# Fitting a nanobody to a MarR-type protein

The nanobody covers a surface where loops meet strands and helices, with a hydrophobic patch bordered by charged side chains. This surface belongs to a helix-turn-helix MarR-type domain-containing protein from Vagococcus, possibly shown here as a single domain. All structures and binding outcomes below come from computation, not measurement.

Target: MMTGRQVNQVFYQVKILEQQIAKIFEERVGISLSRYKLLLILQEKGPCLHSTLKEEMQIDQGAITRHLKVLENEGHVLRQRNPKNNREVFVELTNTAKNKLIACEHKHQQFEALLGTYVDETDLTNLSGLLESLTSALKAIEEK

Starting nanobody: EVQLVESGGGLVQAGGSLRLSCVASGITISDRELAWYRQPPGNERDWVATIIFDVGFYADSVKGRFTVSRDNAKNTLYLQMNSLEPEDTATYYCWDQTKKIWGQGTLVTVSS

Numbering is sequential along each chain, without an antibody scheme. Every substitution is in the binder, and each mutant is built on and compared with the running best, initially the starting nanobody.

## Gln97→Arg

Problem: How does a longer, positive side chain fare in CDR3?

Solution: It is predicted to weaken binding greatly. Gln97 hydrogen-bonds to target Lys45 and Glu56 and rests against Thr52. The mutant has no reliable pose, but arginine might crowd this spot or repel Lys45.

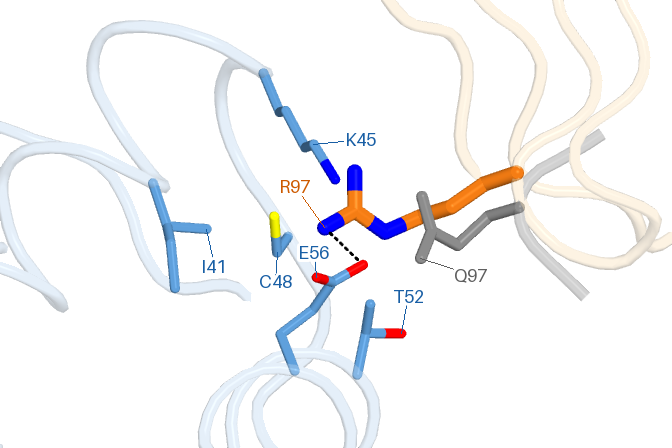
Gln97→Arg near target Lys45, Thr52 and Glu56, with the old side chain gray, the new one orange and target residues blue. The close-ups each come from a single predicted structure, whose polar contacts are dashed; the text goes by what most predictions agree on, which may be fewer bonds.

## Glu33→Gln/Phe53→Tyr/Val55→His

Problem: What follows from neutralizing a CDR1 acid and making CDR2 more polar?

Solution: The combination is computed to be unfavorable. Gln33 keeps the hydrogen bond to target Thr52 but loses the packing there. Tyr53 adds a hydrogen bond to target Glu88, and His55, like valine, touches target Phe90. Binder Asp54 stops packing against target Lys84. Lost packing may outweigh the new bond.

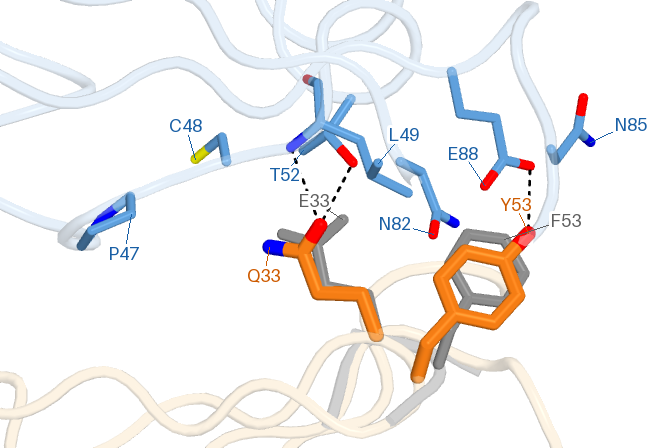
Glu33→Gln/Phe53→Tyr with target Leu49, Thr52 and Glu88.

## Phe53→Lys/Asp54→Ser/Phe57→Ala

Problem: What happens when CDR2 exchanges two rings and an acid?

Solution: Binding is predicted to be severely impaired, and no dependable pose emerges. Phe53 lay against target Glu88, Asp54 formed a salt bridge with Lys84, and Phe57 covered Pro47 and Phe90. Removing so much together probably costs more than lysine could recover near Glu88.

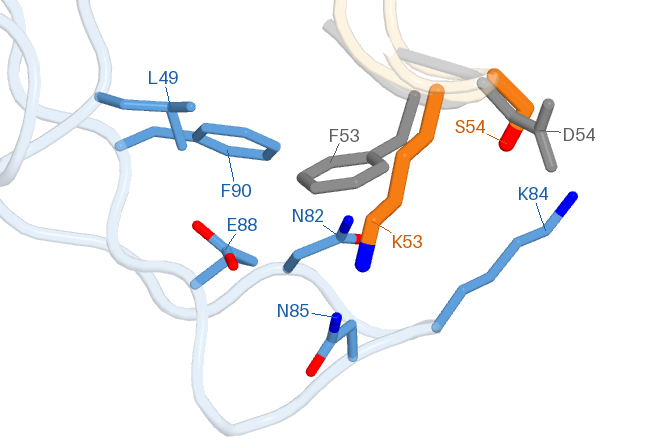
Phe53→Lys/Asp54→Ser, overlaid on the earlier pose, with target Lys84, Glu88 and Phe90.

## Ile52→Phe/Phe53→Tyr/Phe57→Tyr

Problem: How does CDR2 respond to an extra ring and two hydroxyls?

Solution: These are predicted to be very harmful. Ile52 nestled against target Cys48, Leu49 and Phe90, flanked by the two phenylalanines. A rigid ring may fit poorly there, though the uncertain pose leaves the cause open.

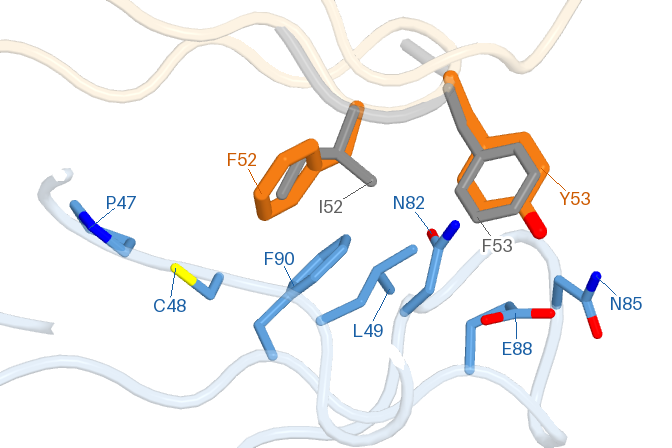
Ile52→Phe/Phe53→Tyr, overlaid on the earlier pose, with target Cys48, Leu49, Glu88 and Phe90.

## Glu33→Gln/Leu34→Asn/Phe53→Tyr

Problem: What if the substitutions at 33 and 53 come with a polar residue at 34?

Solution: This mutant is predicted to strengthen binding and becomes the running best. Gln33 retains the hydrogen bond to target Thr52, while Tyr53 extends its packing from Glu88 to Leu49. Neither Leu34 nor Asn34 steadily touches the target. The earlier Gln33/Tyr53 mutant differs at both 34 and 55, so either position could explain the reversal.

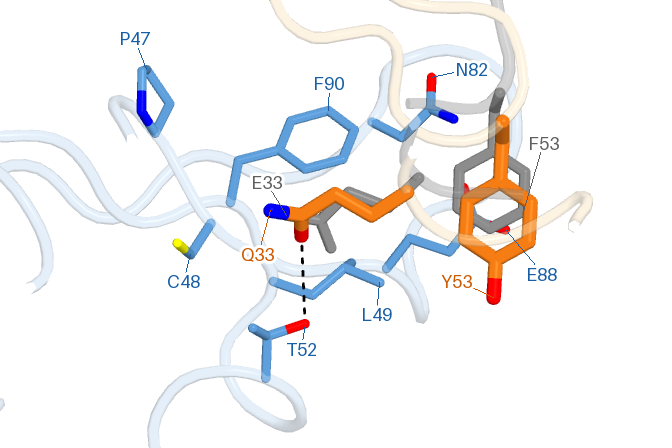
Glu33→Gln/Phe53→Tyr with target Leu49, Thr52, Glu88 and Phe90.

## Ile52→Leu

Problem: Does moving a side-chain branch matter in CDR2?

Solution: The move is predicted to improve binding, and Leu52 joins the running best. It keeps isoleucine's contacts with target Cys48, Leu49 and Phe90 and also reaches Pro47. Branching farther from the backbone seems to let the same volume fill this patch better.

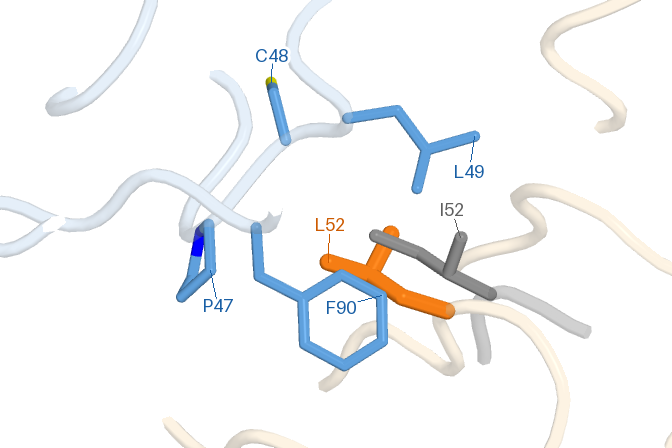
Ile52→Leu with target Pro47, Cys48, Leu49 and Phe90.

## Tyr53→Ile/Phe57→Glu/Trp95→Asp

Problem: What comes of replacing three aromatic residues across CDR2 and CDR3?

Solution: The result is computed to be highly unfavorable. In the running best, Tyr53 touches target Leu49, Glu88 and Phe90 and hydrogen-bonds to Glu88; isoleucine loses that bond and Phe90. Glu57 still meets target Pro47 and Phe90 but puts negative charge beside Glu92, a likely repulsion. Position 95 only grazes target Lys45 either way. Binder Asp60 also loses its salt bridge to target Lys98, and Gln97 both its hydrogen bonds.

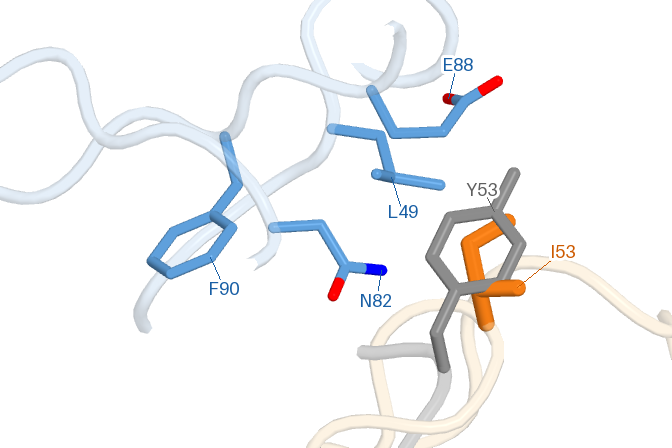
Tyr53→Ile with target Leu49, Glu88 and Phe90.

## Arg32→Lys/Asp54→Arg/Lys100→Arg

Problem: How do two basic swaps and a charge reversal across the CDRs fare?

Solution: A large predicted weakening of binding follows, with no trustworthy pose. Arg32 leaned on target Leu49, while Asp54 and Lys100 formed salt bridges with target Lys84 and Glu56, respectively. Arg54 would face a like charge, making it a plausible but unisolated cause.

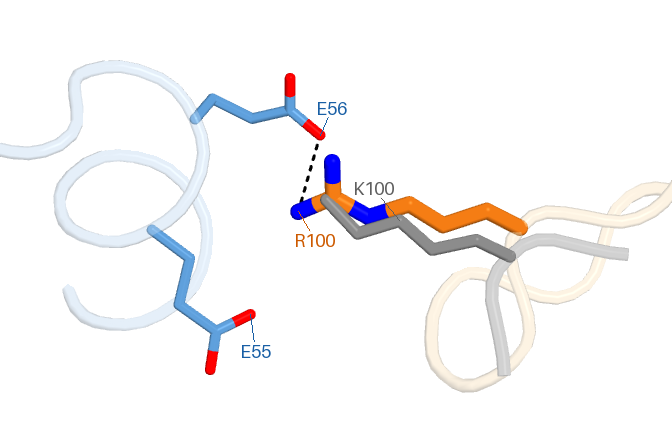
Lys100→Arg with target Glu55 and Glu56.

## Leu52→Trp

Problem: What does the largest side chain do at this CDR2 position?

Solution: Tryptophan is predicted to impair binding sharply. It leaves target Pro47 and Cys48 for Gln80, Arg81, Asn82 and Glu88, hydrogen-bonding to the last. Binder Trp47 and Thr50 lose their hydrogen bonds to the target's Lys45 backbone, although Tyr37 gains one. The ring's bulk apparently disturbs the surrounding fit despite its wider reach.

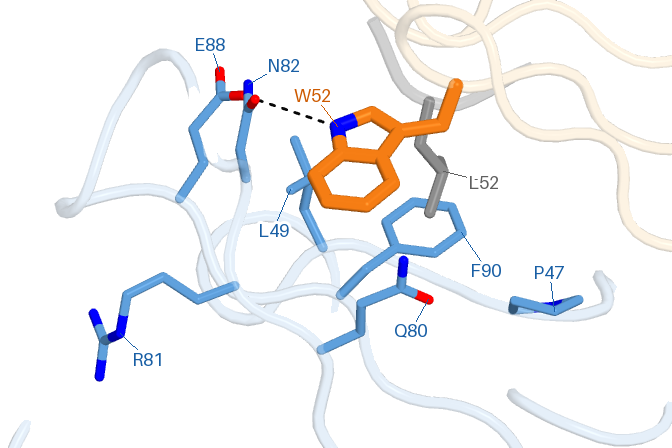
Leu52→Trp with target Leu49, Gln80, Asn82, Glu88 and Phe90.

## Leu52→Glu/Tyr53→Phe/Lys100→Arg

Problem: What is the effect of adding an acid alongside two conservative swaps?

Solution: Together they are predicted to be very harmful, leaving the pose unresolved. Glutamate would bring charge into leucine's hydrophobic seat, which is probably costly. Phe53 cannot make tyrosine's hydrogen bond to target Glu88, and whether Arg100 keeps the Glu56 salt bridge is unknown.

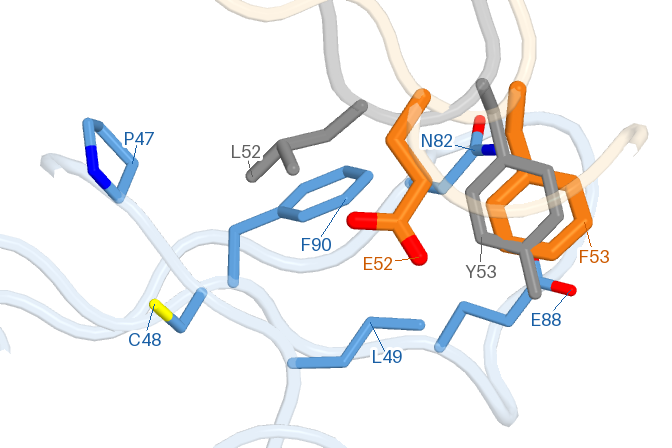
Leu52→Glu/Tyr53→Phe with target Leu49, Glu88 and Phe90.

## Tyr53→His/Phe57→Ile/Trp95→Leu

Problem: How do smaller, uncharged replacements for three aromatic residues behave?

Solution: They are computed to be strongly unfavorable. Tyr53 and Phe57 both touched target Phe90, with Phe57 also spanning Pro47 and Glu92, while Trp95 scarcely met the target. Smaller side chains may leave gaps, but no credible pose is available to confirm this.

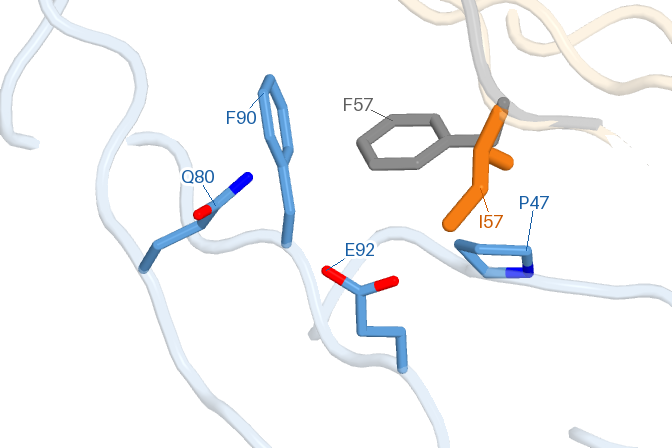
Phe57→Ile, overlaid on the earlier pose, with target Pro47, Phe90 and Glu92.

## Leu52→Gly/Asp54→Asn/Phe57→Tyr

Problem: What happens when CDR2 sheds a side chain and a charge and acquires a hydroxyl?

Solution: Binding is predicted to weaken greatly. Gly52 merely brushes target Phe90, and Asn54 loses the Lys84 salt bridge. The binder shifts, its Gln33 losing hydrogen bonds to target Thr52 and the Leu49 backbone, and its Lys63 nearing the like-charged target Lys98. New links, from Tyr57 to target Glu92 and Asp31 to target Lys84, apparently cannot compensate.

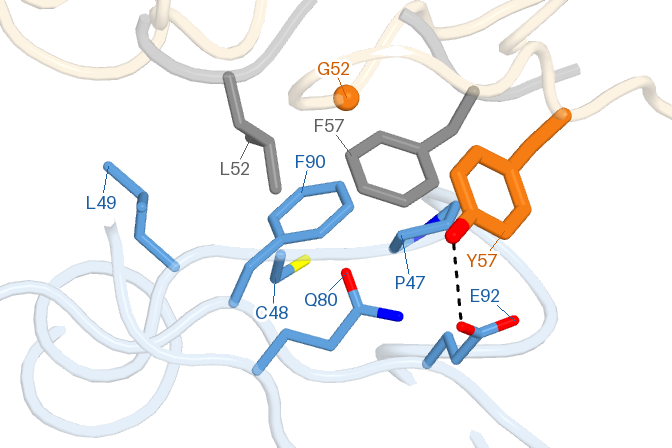
Leu52→Gly/Phe57→Tyr with target Pro47, Leu49, Phe90 and Glu92.

## Gln33→Trp

Problem: How does a large ring compare with an amide in CDR1?

Solution: The ring is predicted to impair binding severely. Gln33 fits against target Cys48, Leu49 and Thr52, hydrogen-bonding to Thr52 and the Leu49 backbone. Tryptophan yields no convincing pose, probably because it is too bulky and cannot reproduce both bonds.

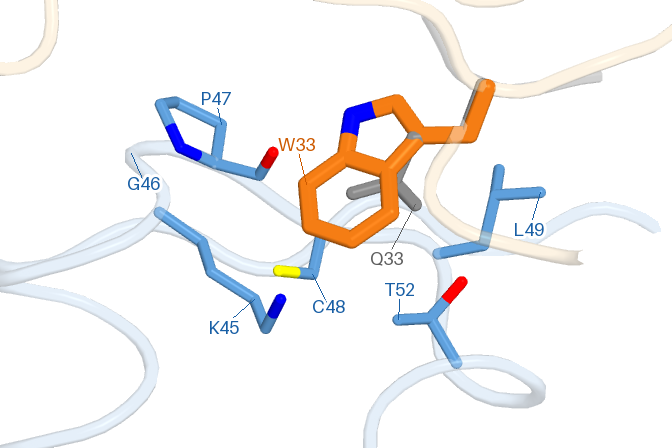
Gln33→Trp, overlaid on the earlier pose, with target Cys48, Leu49 and Thr52.

## Lys100→His

Problem: What does a shorter, mostly neutral residue do in CDR3?

Solution: Histidine is computed to be highly unfavorable. Hydrogen bonds to target Glu55 and Glu56 replace lysine's salt bridge with Glu56. Binder Thr50 and Gln97 lose their bonds to target Lys45, while Tyr37 bonds to its backbone and Gln97 to target Thr52. The lost charge pairing, this rearrangement or both may be responsible.

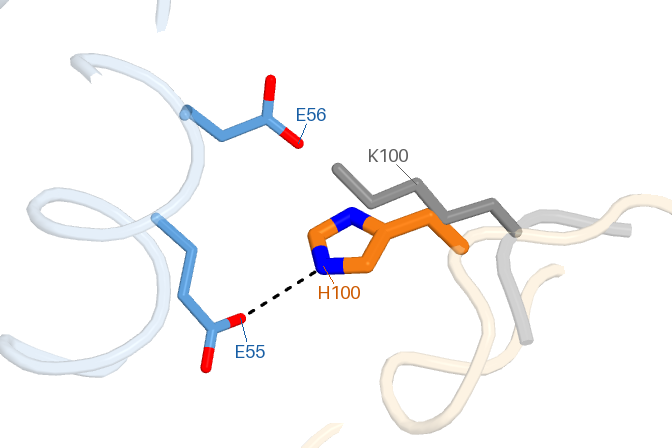
Lys100→His with target Glu55 and Glu56.

## Thr50→Met/Leu52→Gly/Asp54→Thr

Problem: What results from lengthening one CDR2 side chain, removing another and neutralizing a third?

Solution: This is predicted to be very harmful, and the binder finds no reliable placement. The substitutions remove the hydroxyl that bonds to the target's Lys45 backbone, the leucine covering its hydrophobic patch and the acid paired with its Lys84. Their separate costs cannot be distinguished.

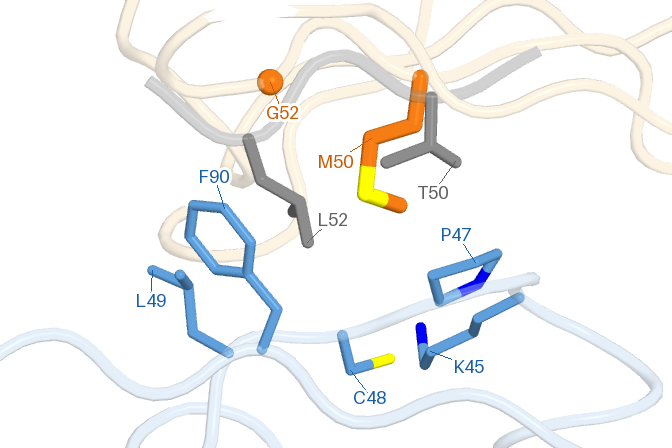
Thr50→Met/Leu52→Gly, overlaid on the earlier pose, with target Lys45, Pro47, Leu49 and Phe90.

## What the target wants

The overall best carries Glu33→Gln/Leu34→Asn/Ile52→Leu/Phe53→Tyr. It is predicted to bind far more strongly than the start, with moderate confidence in the modelled interface.

Final nanobody: EVQLVESGGGLVQAGGSLRLSCVASGITISDRQNAWYRQPPGNERDWVATILYDVGFYADSVKGRFTVSRDNAKNTLYLQMNSLEPEDTATYYCWDQTKKIWGQGTLVTVSS

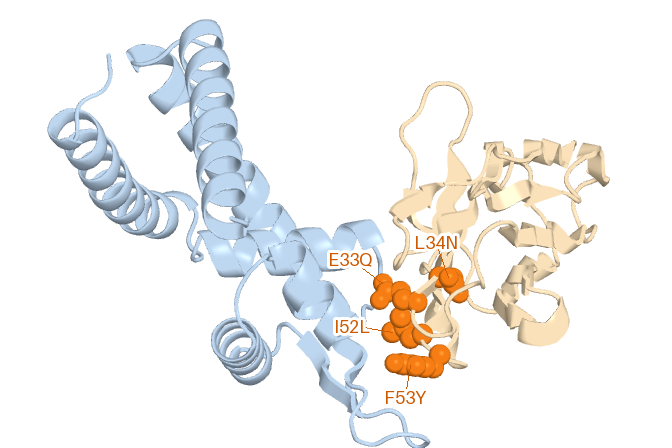
The final complex, with the target pale blue, the binder pale orange and substituted side chains as orange spheres.

The predictions favor a medium-sized hydrophobic residue, preferably leucine, at binder position 52, covering target Pro47, Cys48, Leu49 and Phe90. Aromatic Tyr53 and Phe57 flank it, with Val55 also on Phe90, although their contributions are not isolated.

Around this core, the favored design uses binder Gln33 and Gln97 as slender hydrogen-bonding partners near target Thr52, and Trp47 and Thr50 to hold the target's Lys45 backbone. At the rim, binder Asp54, Asp60 and Lys100 pair with target Lys84, Lys98 and Glu56, respectively.

The predictions argue against tryptophan at 33 or 52, arginine at 97 and histidine at 100. Less directly, they discourage emptying or charging position 52, removing the rings at 53 and 57, and giving up the acid at 54.